# Designing a nanobody against UPF0237 protein GT601_13760

The target, UPF0237 protein GT601_13760 from Acidaminobacter sp.: MGAIQLKAVITVLGKDRPGIIAKIATALYEREVNIDDISQTIMQGLFTMVMIVDLGKLNTNIEELQAKMQEVENELGMQIRVKREEVFTAMHQI

The starting nanobody, numbered sequentially like the target: QVQLQESGGGLVQAGGSLRLSCAASGSISGIIAMGWYRQAPGKQREFVAISFPRSDHYAGSVKGRFTISRDNAKNTVYLQMNSLEPEDTAVYYCNVILRSGEYWGQGTQVTVSA

Modelled complex:
Amino acid sequence: MGAIQLKAVITVLGKDRPGIIAKIATALYEREVNIDDISQTIMQGLFTMVMIVDLGKLNTNIEELQAKMQEVENELGMQIRVKREEVFTAMHQI
Amino acid sequence: QVQLQESGGGLVQAGGSLRLSCAASGSISGIIAMGWYRQAPGKQREFVAISFPRSDHYAGSVKGRFTISRDNAKNTVYLQMNSLEPEDTAVYYCNVILRSGEYWGQGTQVTVSA
């Protein structure tokens, strides 16, 4: 029974190029983030991917994950967005 | 160009139900995901549910109460919201991911009174 339902949606949009999936998946693997499902297409040089990921075993924090995705975004010249469930933020931030 | 039209929001008492709809029109180039996000005042926009071609996924806070579904012939995504709580009060946004990019609706208000 999975007691913690910490999910995020990662979207990746931009010009297709080598290494997109490899760099993103490696960053997630290193942080113990599981990829639960993917929807992806490449059409006319445009790469579009949406992933649902499980943060239940994340070995860092969400801010570090978002910073890493920003680093990958800058390296690849792509738009990468992490859209998460805001349960903890709503309880502890003002 | 793609237009998203949301509908179905409103005021409802706690324990009630609402069904949101979002229809995509215009230059549809193949939908790879459709979903719902919400934003309460003073909070960040958060994930609620997403539908992939063969699977649906939910935030833990709504799982079991909300159901996402699609009518592919109409390029429309729905969110059936049951057992509503005051904490579900927010602006709900439709999100559609196409081969050509990501699109957002303008939002529809859902208000759940005690």

Every structure and binding effect here is computed, and none is measured.

## The CDR loops against the target's strands

Trial 1. Is A33L+P53V+A59L positive, negative or null for affinity?

Prediction: Strongly negative, most likely. In the starting design, binder A33 rests on target V50, P53 grazes target S39, and A59 lies against target E85. The variant has no reliable binding pose. Leucine may crowd a space suited to alanine, but the three swaps cannot be separated.

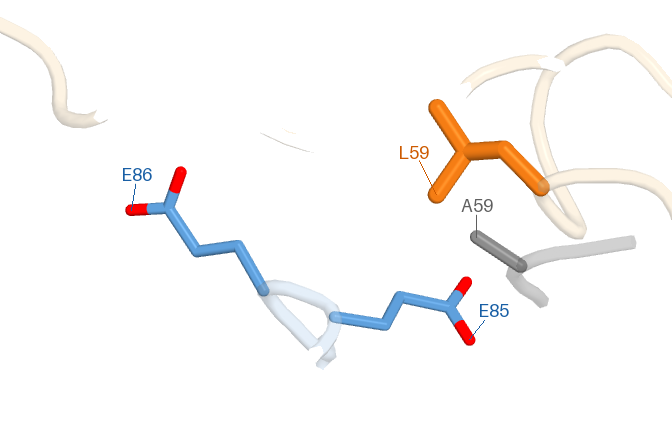
A59L near target E85 and E86, with the old side chain gray, the new one orange and target residues blue. Only one of the repeated predictions is pictured each time, with dashes for its possible hydrogen bonds; the text counts only contacts that most of the models share.

Trial 2. F52Y+R99K would impair recognition of the target: true?

Prediction: True, and severely. Binder F52, in CDR2, covers target D37 to S39 and V50 to I52, while R99, in CDR3, leans on target T41 and M43. Both swaps look conservative, yet the model finds no convincing complex. Tyrosine's hydroxyl may be hard to accommodate on this partly greasy patch.

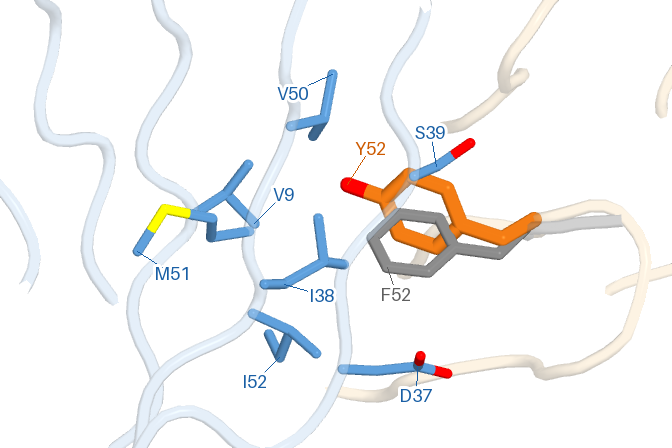
F52Y overlaid on the earlier pose, near target D37, S39, V50 and I52.

Trial 3. Would A59N+N95E+E102L tighten or loosen the grip on the target?

Prediction: Loosen it greatly. Binder E102 forms a salt bridge with target K83, which binder N95 only brushes. Leucine cannot keep that charge pair, and a new glutamate at 95 apparently does not rescue it. With A59N also changing the side chain beside target E85, the cause of the uncertain pose stays open.

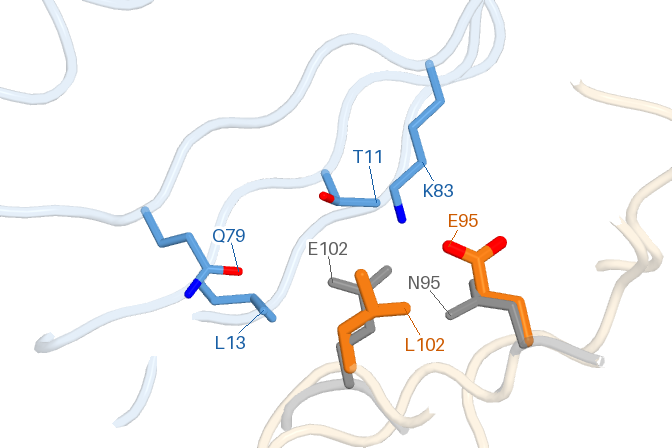
E102L+N95E overlaid on the earlier pose, near target T11, L13, Q79 and K83.

Trial 4. How does I97V rate for affinity?

Prediction: Very negative, most likely. Binder I97, in CDR3, sits against target V50. Valine is just one carbon smaller, yet no dependable pose remains. That contact alone does not explain so large an effect.

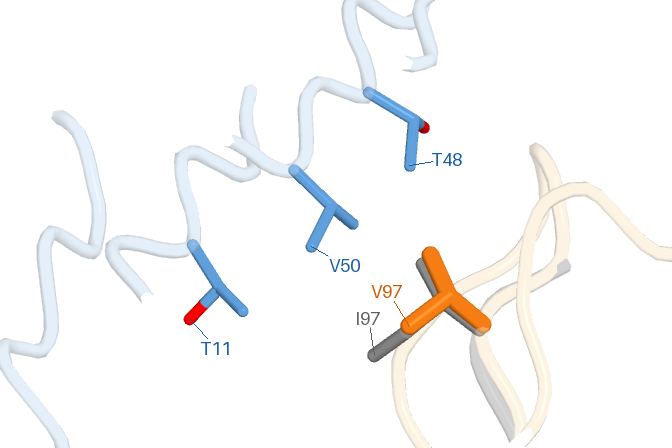
I97V overlaid on the earlier pose, near target T11, T48 and V50.

Trial 5. Is it true that A59P+G101R+E102Y would impair recognition?

Prediction: Yes, badly. The swaps put a rigid proline beside target E85, replace a flexible glycine near target L13, and remove the acid that pairs with target K83. Any of these could explain why the binder no longer settles into place. The starting design remains the best design so far.

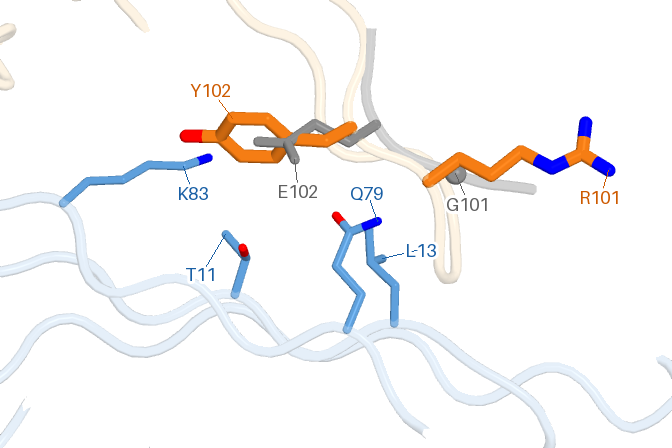
E102Y+G101R overlaid on the earlier pose, near target T11, L13, Q79 and K83.

## Around target M43 and V50

Trial 6. Would S29D+F52L+R99A tighten or loosen the grip?

Prediction: Tighten it. Binder position 29, in CDR1, previously had no steady partner and now reaches target M43. L52 covers less than phenylalanine did but holds target D37, S39 and I52. A99 gives up target T41 while keeping M43 and a backbone hydrogen bond to T48, which needs no long side chain.

Nearby, binder I50 takes over from F47 against target I52, and binder S61 loses its hydrogen bond to target E85. Smaller side chains may let the surfaces sit together more comfortably, though the credit is shared. All three swaps carry forward.

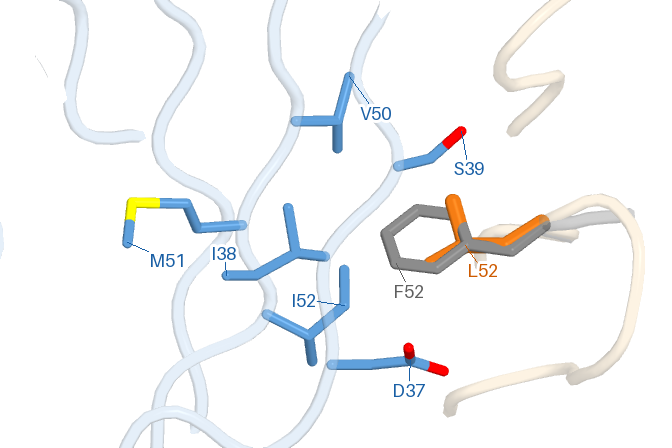
F52L near target D37, S39, V50 and I52.

Trial 7. On this new background, is I97V positive, negative or null?

Prediction: Positive, most likely. Binder I97 now touches target T11 and V50, and valine keeps only V50, so added contact does not explain the gain. The swap that was so costly in trial 4 joins the best design so far, suggesting that its effect depends on the rest of the binder.

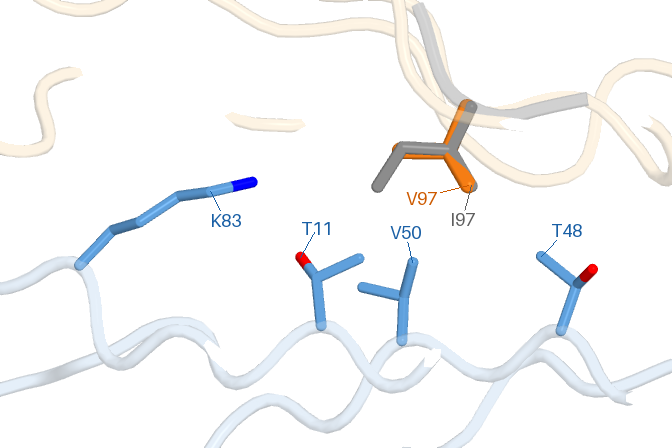
I97V near target T11, T48, V50 and K83.

## Around target K7, K83 and E85

Trial 8. Y58E would impair recognition: true or false?

Prediction: False; recognition stays about steady. Binder position 58 only skims target K7 with either side chain, and the glutamate forms no salt bridge. Binder S61 regains its bond to target E85, without a clear benefit. The swap is not kept.

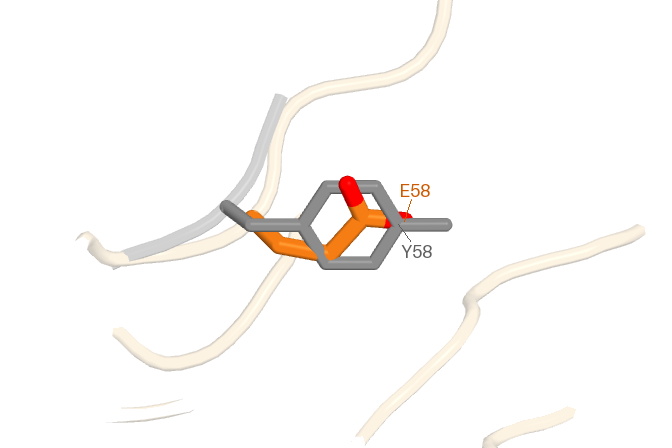
Y58E, with no target residue close enough to be drawn.

Trial 9. Would E102H make the grip tighter or looser?

Prediction: Much looser. This swap isolates the binder's acid opposite target K83. Histidine is polar but cannot supply the negative charge, and the pose becomes unreliable. The salt bridge probably helps anchor CDR3, which also fits trials 3 and 5.

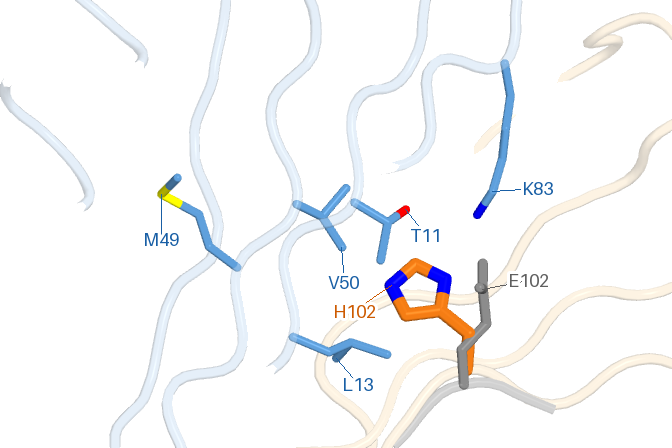
E102H overlaid on the earlier pose, near target T11, L13, V50 and K83.

Trial 10. How does Y58K+A59R+A99V rate for affinity?

Prediction: Strongly negative, most likely. Binder R59 gains a salt bridge with target E85, K58 stays marginal to target K7, and V99 keeps alanine's contacts. However, binder G60 loses its backbone hydrogen bond to target E85, and F47 stops resting against target R84. The new charge pair may come at the expense of the framework's fit.

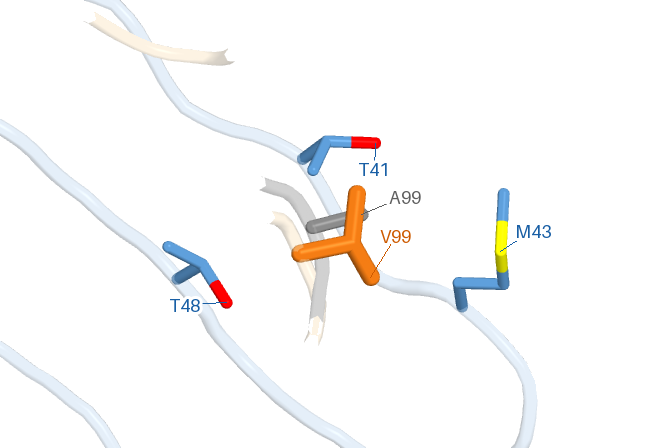
A99V near target T41, M43 and T48.

Trial 11. Is it true that L52Y+A59S+G101V would impair recognition?

Prediction: True, and by a wide margin. The binder loses its leucine against target S39 and I52, its alanine beside target E85 and its glycine near target L13. No trustworthy pose emerges. Tyrosine at 52 is again part of a poor variant, although it is never tested alone.

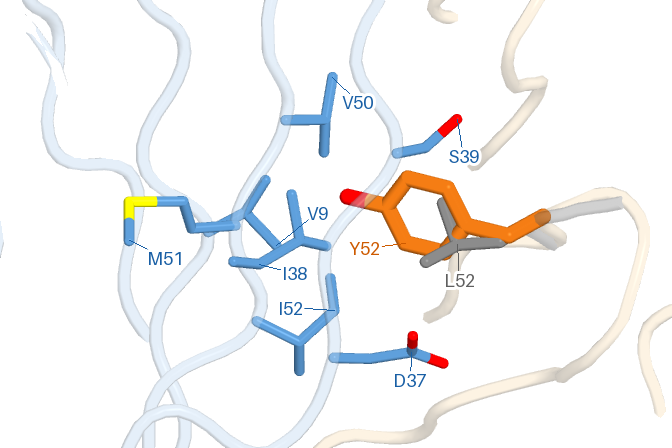
L52Y overlaid on the earlier pose, near target D37, S39, V50 and I52.

## Across the sheet from target S39 to K83

Trial 12. Would I32L+S100N tighten or loosen the grip?

Prediction: Neither, likely. In CDR1, binder L32 preserves isoleucine's backbone hydrogen bond to target S39 and trades contact with target V50 for Q40. Position 100 stays at the fringe, near target L46. This looks like an even exchange, and neither swap is kept.

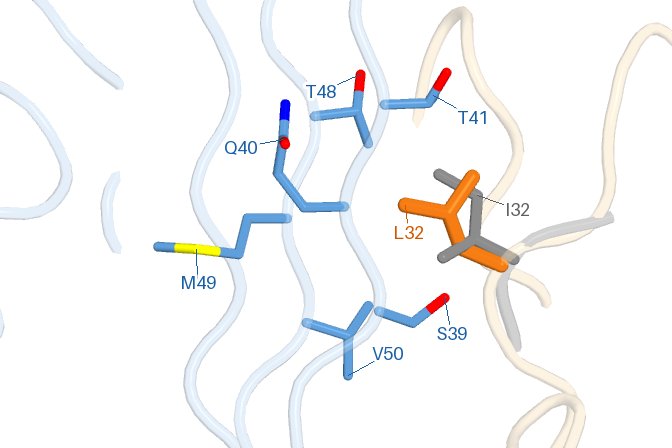
I32L near target S39, Q40, T41, T48 and V50.

Trial 13. Is E102D positive, negative or null for affinity?

Prediction: Null, most likely. The shorter acid keeps the salt bridge to target K83 and adds a hydrogen bond to target T11. Binder N95 also bonds to K83, but binder I32 loses its hold on target S39, perhaps cancelling the gains. Charge seems to matter more than length at 102. The best design so far keeps its glutamate.

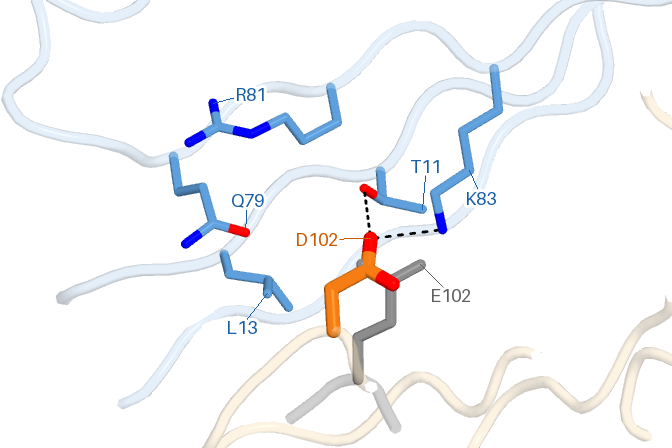
E102D near target T11, L13, Q79, R81 and K83.

Trial 14. L52N+L98I would impair recognition: true?

Prediction: True, and heavily; the model cannot place the binder with confidence. Asparagine is close to leucine in size but puts a polar amide against target I52. Binder L98 hardly meets target T48, so position 52 is the likelier culprit, though isoleucine at 98 could alter the shape of CDR3.

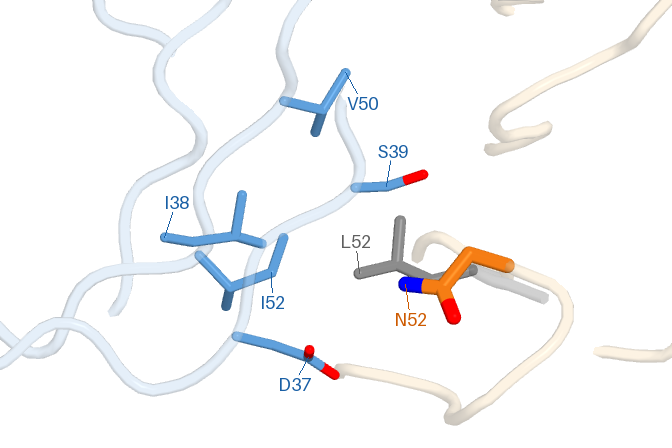
L52N overlaid on the earlier pose, near target D37, S39, V50 and I52.

Trial 15. What would I32S+H57L+E102W do to the grip?

Prediction: Loosen it sharply. Serine removes most of the binder's bulk over target T41, T48 and V50. Leucine cannot make binder H57's hydrogen bond to target D37, and tryptophan cannot form the salt bridge to target K83. With all three sites changed, no credible pose survives.

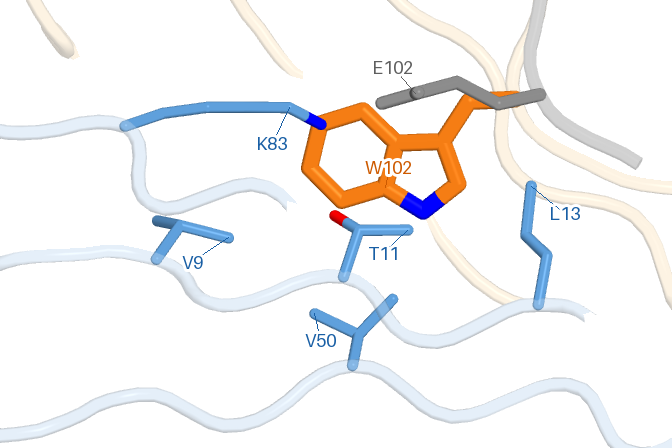
E102W overlaid on the earlier pose, near target T11, L13, V50 and K83.

## Around target S39 and T48

Trial 16. How does L52F+P53R+A99R rate for affinity?

Prediction: Very negative, most likely. Restoring binder F52 and R99 recovers contacts with target I38, V50 and T41. R53 finds no steady partner where proline grazed target S39, and binder F47 slips off target R84. Broader contact does not ensure a better design, and losing proline's rigidity may also unsettle CDR2.

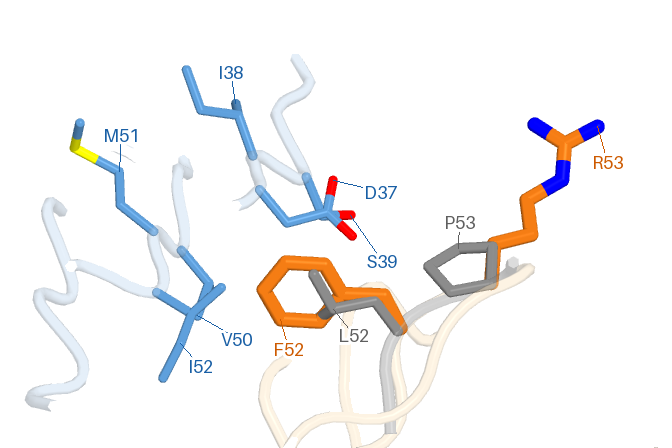
L52F+P53R near target D37, I38, S39, V50 and I52.

Trial 17. Is it true that I32H+Y58V would impair recognition?

Prediction: Not true; recognition would improve. Binder H32 hydrogen-bonds to both the backbone and the side chain of target S39. It still covers target T41, T48 and V50, and adds Q40. A ring that can both stack against a surface and form hydrogen bonds plausibly suits this serine- and threonine-rich patch.

Elsewhere, binder S61 bonds to target E85, L52 shifts from target D37 to V50, and A33 and I50 lose some contact. V58 remains peripheral, so histidine is the likelier contributor, though it is not isolated. Both swaps carry forward.

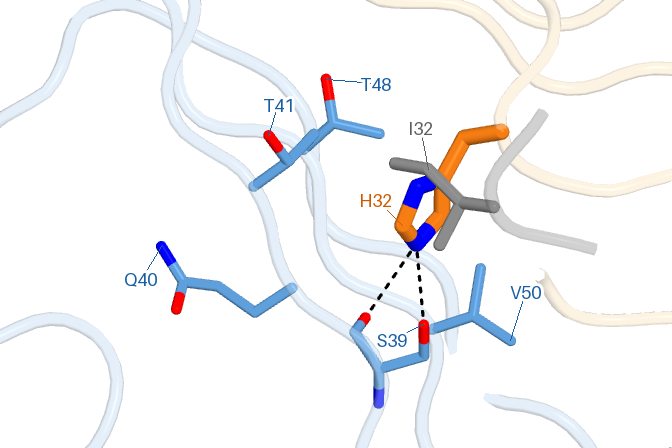
I32H near target S39, Q40, T41, T48 and V50.

Trial 18. Would A99R tighten or loosen the grip?

Prediction: Loosen it. Binder A99 now rests on target L46, whereas arginine lies against target M43 and gains no charged partner. New contacts from binder K43 to target F88 and from V97 to target V50 do not compensate. A long, charged side chain seems less suited to this nonpolar spot, so alanine stays.

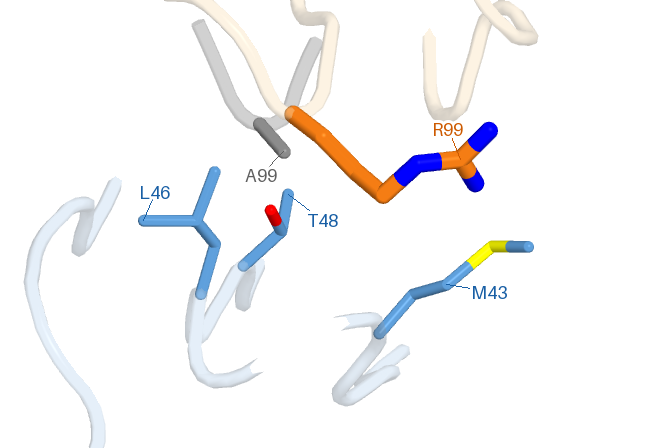
A99R near target M43, L46 and T48.

Trial 19. Is L52A positive, negative or null for affinity?

Prediction: Strongly negative, most likely. Binder L52 lies across target S39, V50 and I52. Alanine probably leaves a gap there, and the pose is no longer dependable. Trimming appears to have a limit at this position.

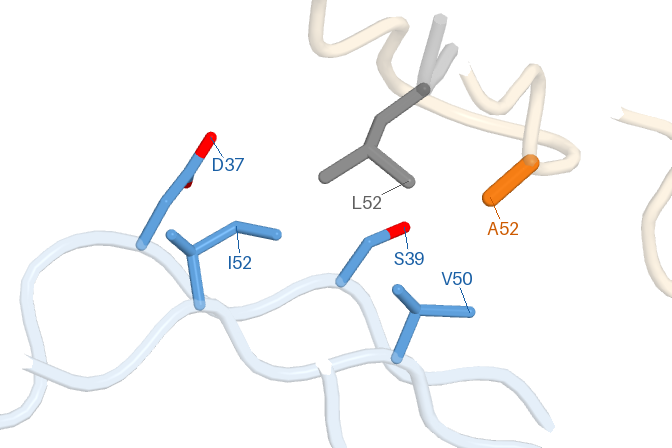
L52A overlaid on the earlier pose, near target D37, S39, V50 and I52.

## What this target wants from a binder

The best design overall comes from trial 17 and carries S29D+I32H+F52L+Y58V+I97V+R99A. It has a confidently modelled interface and is predicted to bind far better than the start.

Its sequence: QVQLQESGGGLVQAGGSLRLSCAASGSIDGIHAMGWYRQAPGKQREFVAISLPRSDHVAGSVKGRFTISRDNAKNTVYLQMNSLEPEDTAVYYCNVVLASGEYWGQGTQVTVSA

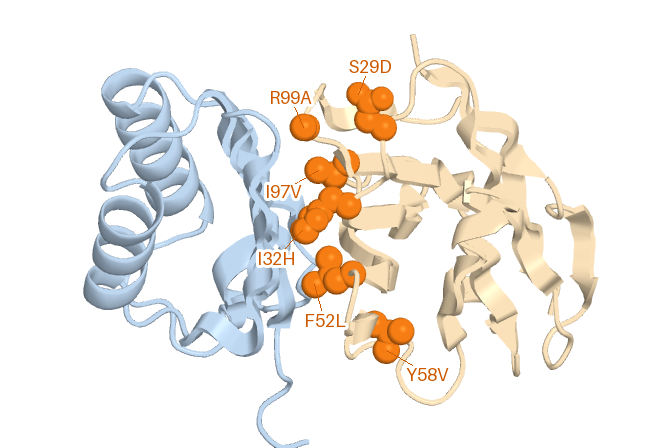
The whole final complex, with the target pale blue, the binder pale orange and the side chains that differ from the start as orange spheres.

The predictions favor a medium-sized hydrophobic side chain at binder position 52, over target V50 and I52. Alanine is very costly there, and variants carrying tyrosine or asparagine fare badly. They favor an acid at 102 facing target K83, and a side chain at 32 that both covers the sheet and hydrogen-bonds to target S39, as histidine does. Alanine is preferred to arginine at 99, while valine helps at 97 only on the remodelled background.

The modelled interface also rests on binder S55 and H57 bonding to target D37, and on the framework. Binder F47 lies against target K7, V9 and R84, Y37 and W104 meet target K83, and E46, G60 and S61 hold target E85 and E86. Binder position 58 looks tolerant, whereas every variant that replaces A59 does much worse, always alongside other swaps.

Above all, the predictions argue against removing the charge at 102, hollowing out position 52, or adding a contact at the cost of the existing fit.